The target was the Bacteriophage T5 Orf172 DNA-binding domain-containing protein from Synechococcus.

Target sequence: MDLNGILLSPQLIKDHLQELMKPGKPYKREELIDLVKERHLQAGGILAQASIISQFKKGLQMMKNNGDIENPLPRYWRIPPNELIEEPAEHEDEPVKEPAEPKVELTVGDGAEKVYGWYYPAYRKLSISEGKNRFPIKVGCTTRNAEQRVQESCGTAPEQPVLGFVAHVDESAIWERFIHSSLTLDGWKRYNSNGNEWFDTSLEELHKIVSLKLAEIERAKKARIADSPPSDNDG

Starting nanobody, numbered sequentially: QVQLVESGGGLVQAGGSLRLSCAASGFTGPISFMAWYRQAPGKEREWVAAIDTPLDVAKYADSVKGRFTISRDNAKNTVYLQMNSLKPEDTAVYYCYVSSLGDYWGQGTQVTVSA

Here is the predicted structure of the unmutated complex.
Amino acid sequence: MDLNGILLSPQLIKDHLQELMKPGKPYKREELIDLVKERHLQAGGILAQASIISQFKKGLQMMKNNGDIENPLPRYWRIPPNELIEEPAEHEDEPVKEPAEPKVELTVGDGAEKVYGWYYPAYRKLSISEGKNRFPIKVGCTTRNAEQRVQESCGTAPEQPVLGFVAHVDESAIWERFIHSSLTLDGWKRYNSNGNEWFDTSLEELHKIVSLKLAEIERAKKARIADSPPSDNDG
Amino acid sequence: QVQLVESGGGLVQAGGSLRLSCAASGFTGPISFMAWYRQAPGKEREWVAAIDTPLDVAKYADSVKGRFTISRDNAKNTVYLQMNSLKPEDTAVYYCYVSSLGDYWGQGTQVTVSA
């Protein structure tokens, strides 16, 4: 891609680092600066001389806010495979709406609203230790960003939640009730948890429930179209 | 088309070793959970070992801890079960299980451990 005349920015530094760094390999900051400069200039971009170190520190800090990069004193940096949060405070044109979705383990559908499943890794590990592919997953819905909704829900819990499943659907509240009822009828609802939205399930089962119902809905739509009288053209 | 191809079973004397392989192909979604189960004649199928890819965690049934090791080759989507210090009670058909966008089972491979 041609960056013709584009000034290096913290977001572009993040993008370059995600392409340049191999997961799990430590890099010195000075090495990363050189690699990013070379890649940016070769793509036709430009550098503001006085701001390169400052912009690089901003880019690294954006990536560090996800919690897996040590503070700069060790001088070694290691990129996670996952997404980074932008810096919205300085630009009004950063409508941090739907575009900052984290990479979830499973997704399905193309609707405007979301049903999601999230879990705590400690409970997933416990289930694996018992030979189970099912673990406690909380199933909710939202018309907004699912990652933000999950963070609002977890409070001061001692472990970060993981957003494992997102279904993009219309009528998310109806879909949530459908999933809850399906899991409850199959005997997977947890009754000894705080709240009514915890189920012993898997991300794959959630995906299957939604996928099968979406396919059924499409088949029913095709059947209704096929039963409609054909358009009568003068012919 | 999803396929699980198991190999590595056979006959071995007690105290010996075998390595089972399960090559997974044709999956369109991420593979999150891979496991080995076994079933002896007249008994229920039982879990042996599992590996959870997102958490990078391997776990074992008590009856095989310290003797069996589950591992994965990420490049080949292949899971292995290294079985050491085999006992006659390990005799069973061993099944590979993969969770992805569905539940998938291999056809099984026989392991027979003679006294």

All structures and binding outcomes here were predicted, with no experimental measurements behind them.

The first design made the substitution S32D in the binder's CDR1. The serine had no assignable contacts, since the starting nanobody could not be placed reliably on the target. Predicted affinity fell. The variant's placement was also uncertain, leaving no structural explanation, and the start remained the reference, the best design so far.

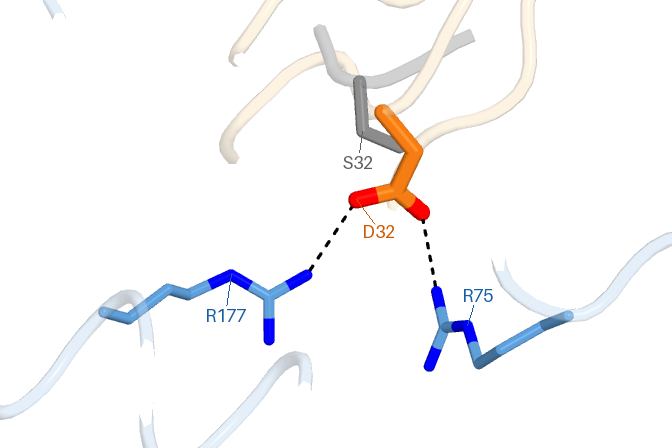
S32D overlaid near target R75 and R177, with the old side chain gray, the new one orange and target residues blue. Only one of the repeated predictions is pictured each time, with dashes for its possible hydrogen bonds; the description keeps to bonds found in a majority of the models.

K59L replaced a CDR2 lysine, whose partners were likewise unknown, with a hydrophobic residue. This was computed to be unfavorable. Again no dependable binding mode emerged to explain why, and the lysine stayed.

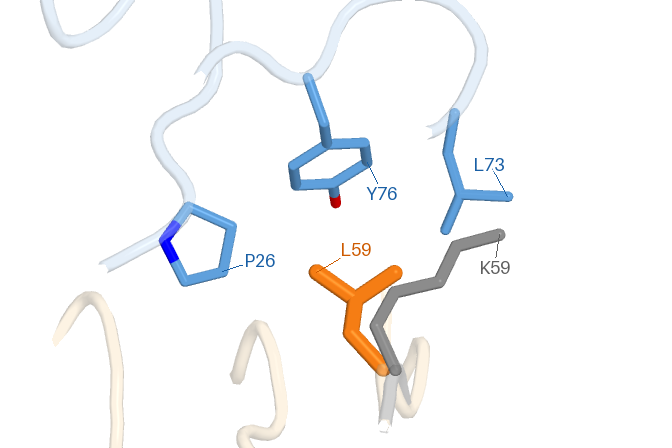
K59L overlaid near target P26, L73 and Y76.

P54R put a long, positive side chain in place of a CDR2 proline with no assignable contacts. Computed binding went up, and this design became the reference. The nanobody now had a defined position, with R54 resting against target E105 and forming a salt bridge to it. That charge pairing probably helped anchor the loop, though removing the rigid proline may also have mattered.

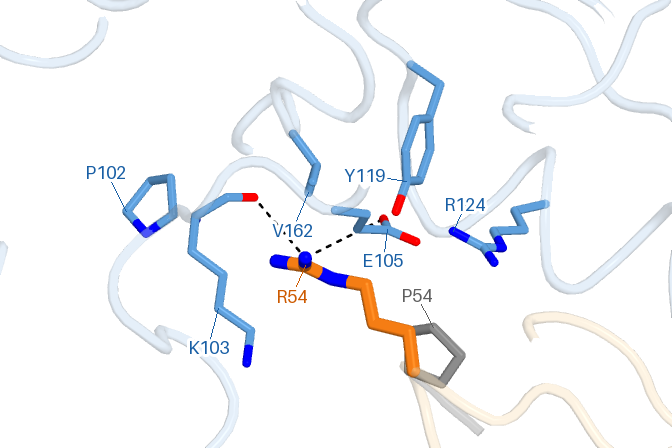
P54R with target residues including E105, Y119 and R124.

The next design combined S32N and V57Y. Binder S32 had hydrogen-bonded to target E204, while V57 in CDR2 only grazed target K125. The pair was predicted to impair binding severely. The complex was no longer well defined, possibly because the longer asparagine disrupted the serine's hydrogen bond, but the two effects could not be separated.

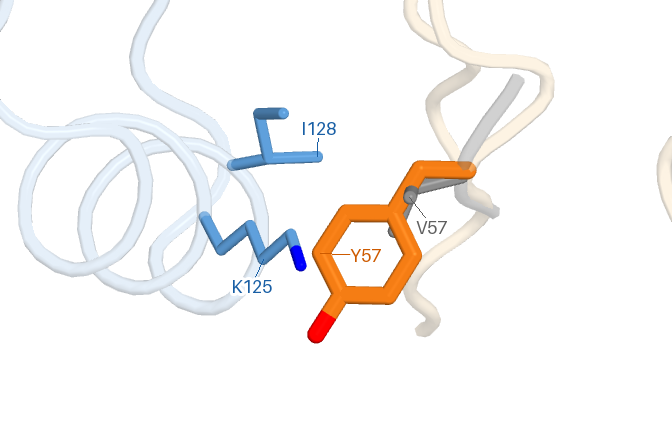
V57Y overlaid on the reference complex beside target K125 and I128.

L101I changed the branching of a CDR3 residue that lay against target H207. Predicted affinity was essentially unchanged, so the reference kept its leucine. Isoleucine touched target K208 as well as H207, but rearranging a side chain of the same size apparently offered little.

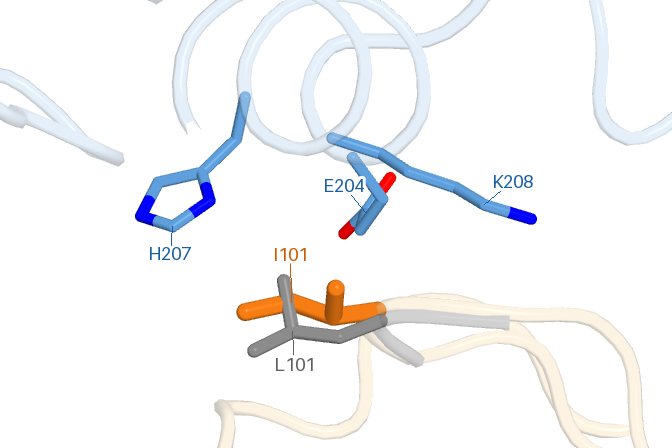
L101I overlaid near target E204, H207 and K208.

V57Y was then paired with L101W, replacing the valine that brushed target K125 and the leucine beside target H207. Computed binding went up sharply, and both substitutions entered the reference. Y57 lay against target I128. W101 spread across target H207, K208, S211 and L212, with a hydrogen bond to H207 and a backbone hydrogen bond to K208. Tryptophan's broad ring system, which also carries a hydrogen-bond donor, plausibly suited this partly polar helix surface.

Elsewhere, binder P30, F33 and S99 gained contacts with target H207, G131 and N133, respectively, while binder L55 left target K125 and binder Y97 lost a hydrogen bond to target N133. This design alone could not assign the gain to either substitution.

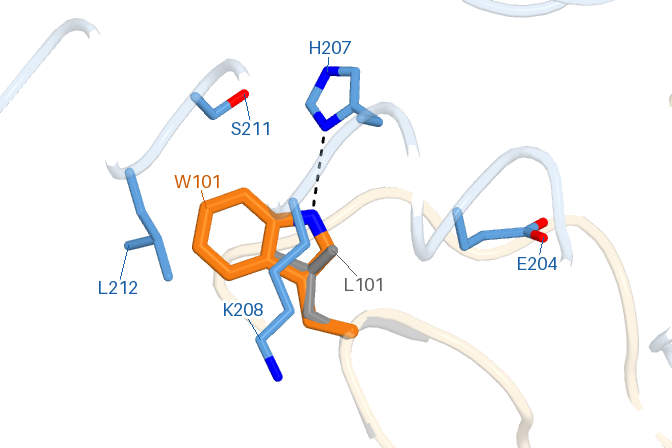
L101W overlaid near target E204, H207, K208, S211 and L212.

F33Y added a hydroxyl to a CDR1 ring nestled against target I128, G131, K132 and N133. The design was expected to be a weaker binder. Tyrosine kept only the K132 and N133 contacts, and binder W47 lost target E130, although Y97 regained its hydrogen bond. The polar tip probably pushed the ring out of a snug fit.

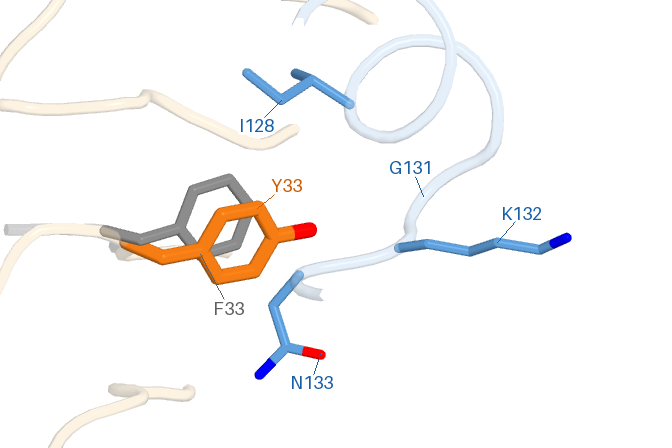
F33Y with target I128, G131, K132 and N133.

A58T altered a CDR2 residue that made no consistent contact with the target. Predicted affinity rose, and the substitution was carried forward. Threonine had no lasting partner either, and its neighbor K59 lost contact with target I128, so the contacts did not explain the gain.

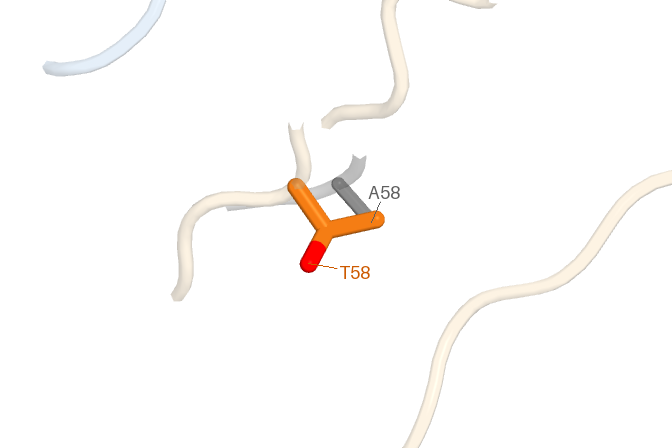
A58T, with no target residue near enough to draw.

W101I removed the binder tryptophan that spanned target H207, K208, S211 and L212. This was computed to be strongly unfavorable. The nanobody could no longer be placed with confidence, suggesting that this reference depended on the large ring and its hydrogen bonding, which an isoleucine side chain could not supply.

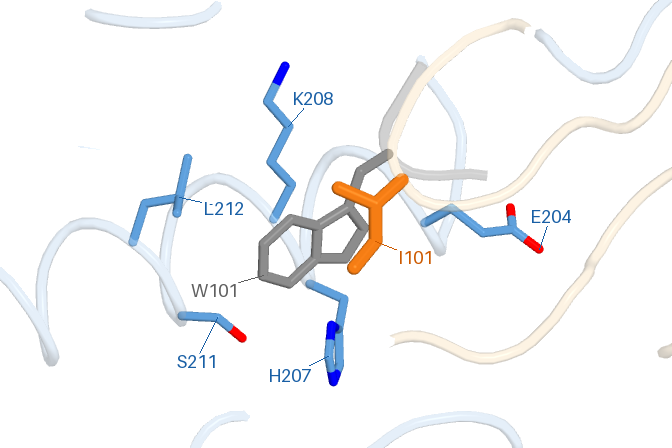
W101I overlaid on the reference complex beside target H207, K208, S211 and L212.

F33L exchanged the binder ring touching target I128, G131, K132 and N133 for a smaller aliphatic group. Predicted affinity fell steeply. Leucine reached only I128 and N133, so hydrophobicity alone seemed insufficient without the flat ring's coverage of the target loop.

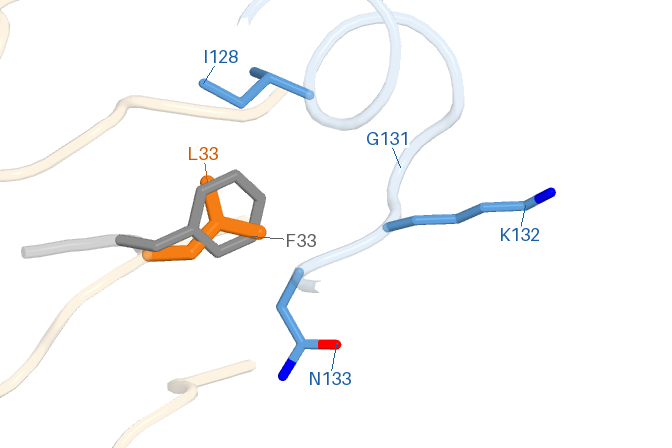
F33L with target I128, G131, K132 and N133.

Y97E placed an acid in CDR3, where tyrosine had only skimmed target G131. Computed binding went far down. No reliable complex remained, a loss that so slight a contact did not explain. The tyrosine may have supported the binder's own structure, or the added charge may have been poorly tolerated.

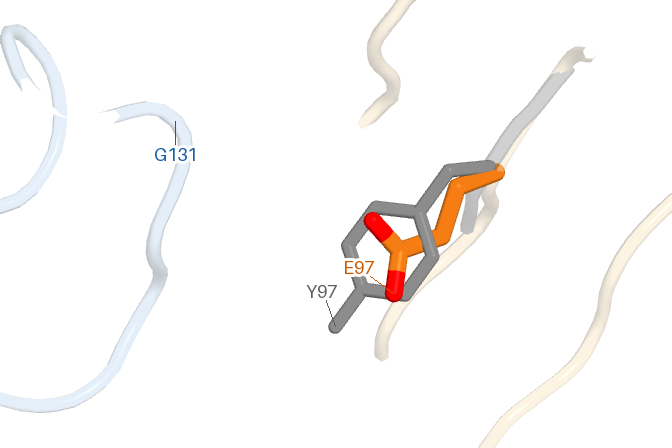
Y97E overlaid on the reference complex beside target G131.

F33W enlarged the binder ring that sat against target I128 and the G131 to N133 loop. It was predicted to impair binding greatly. The binding mode became uncertain, perhaps through crowding. Together with the tyrosine and leucine results, this suggested a site closely matched to phenylalanine.

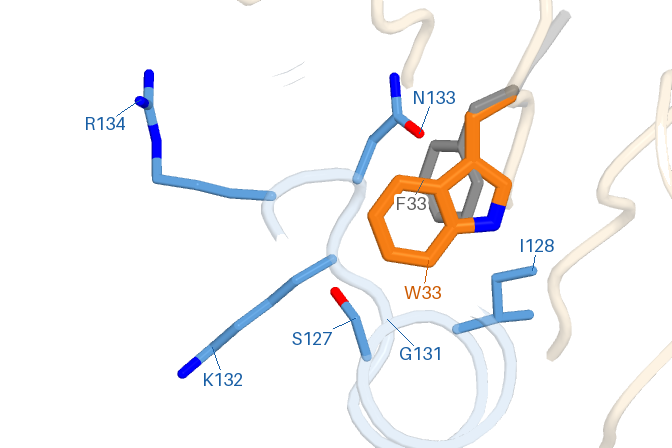
F33W overlaid on the reference complex beside target I128, G131, K132 and N133.

Y57I and W101L made two binder aromatics aliphatic. Y57 had leaned on target K125 and I128, and W101 on target H207, K208, S211 and L212. The result was expected to be a much weaker binder. It had no well-defined position on the target, consistent with the earlier loss of tryptophan, though the share due to Y57I was unknown.

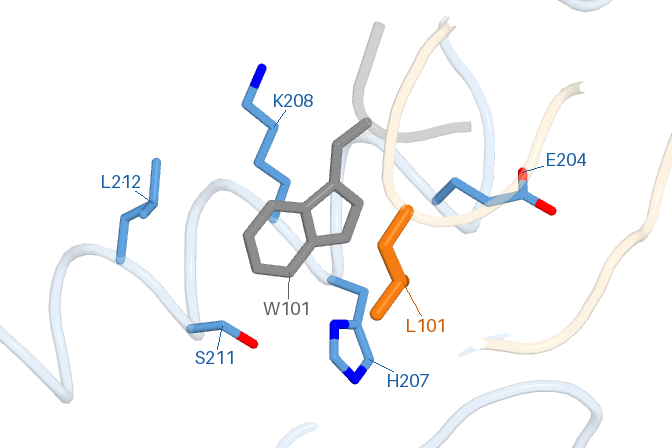
W101L with target E204, H207, K208, S211 and L212.

Another design joined F33W with D52N. Binder F33 had covered target I128 and the adjoining loop, while D52 in CDR2 had formed a salt bridge with target R124 and touched I128. The combination was computed to be highly unfavorable. No trustworthy placement resulted, but F33W alone had done the same, so the cost of neutralizing D52 remained open.

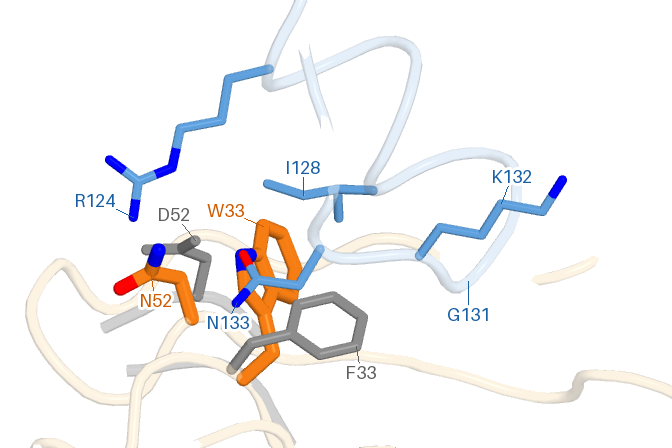
F33W and D52N overlaid on the reference complex beside target R124, I128 and G131 to N133.

G29L gave a side chain to a CDR1 glycine with no persistent target contact. It was predicted to improve binding, and the design became the reference. L29 settled against target L106, E204 and H207, while its neighbor P30 gave up L106 and H207. Binder R54 and L55 also gained packing against target R124 and K125, respectively. Leucine probably filled this patch better than the adjacent proline had.

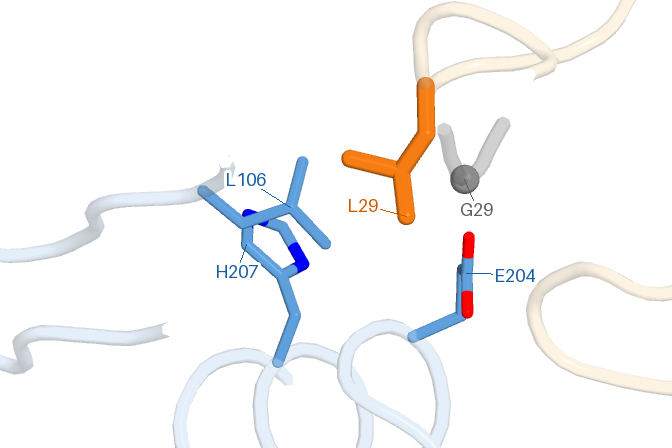
G29L with target L106, E204 and H207.

R54F was combined with W101P. Binder R54 had formed salt bridges with target E105 and E204 and touched L106 and the like-charged R124, while W101 had covered the target helix from H207 to L212. Computed binding went down, and the reference stood. F54 touched only target E105, and P101 met target E204, E205 and K208. Binder S32 gained a hydrogen bond to target E105, and binder S99 traded its contacts with target N133 for a backbone hydrogen bond. Lost salt bridges and lost ring packing could both have contributed, though the contacts did not explain why the decline was milder than with W101I.

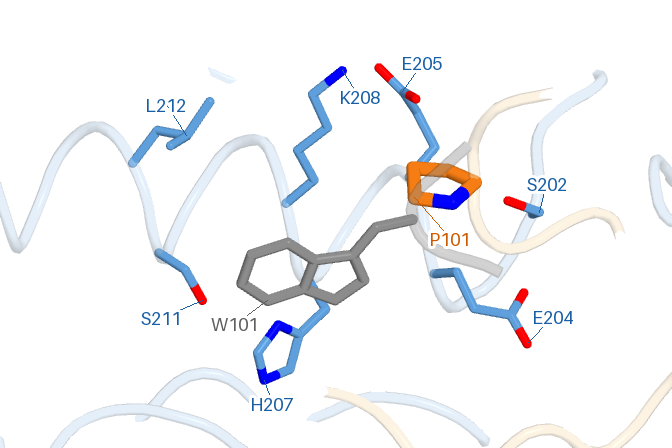
W101P with target residues including E204, E205, H207 and K208.

The best design overall carried G29L, P54R, V57Y, A58T and L101W. It had a confidently modelled interface and was expected to be a far stronger binder than the start.

Final sequence: QVQLVESGGGLVQAGGSLRLSCAASGFTLPISFMAWYRQAPGKEREWVAAIDTRLDYTKYADSVKGRFTISRDNAKNTVYLQMNSLKPEDTAVYYCYVSSWGDYWGQGTQVTVSA

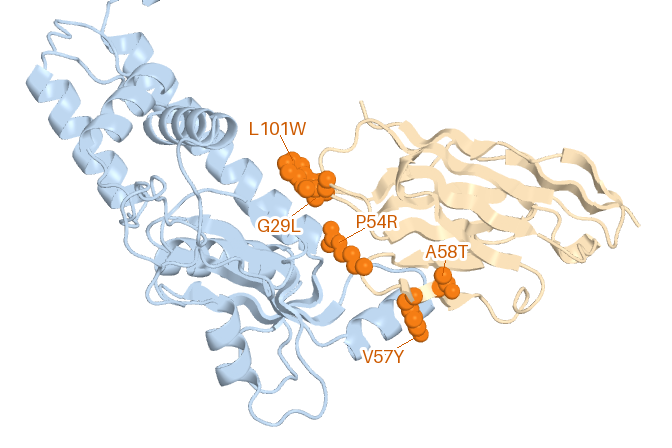
The final complex, with the target pale blue, the binder pale orange and side chains differing from the start as orange spheres.

The predictions favored a binder that engaged two target helices and the nearby loops. The clearest preferences were tryptophan at binder position 101, along target H207 to L212, and phenylalanine at 33, against target I128 and G131 to N133. They also favored a positive arginine at 54 facing target E105 and E204, a hydrophobic leucine at 29 beside target L106 and, for unclear reasons, threonine at 58.

Binder Y57 on target K125 and I128, binder D52 paired with target R124, and binder S32 bonded to target E204 belonged to the favored interface, though those contacts were never tested in isolation. The predictions argued against aliphatic replacements for W101, against making F33 smaller, larger or more polar, and against an acid in place of Y97.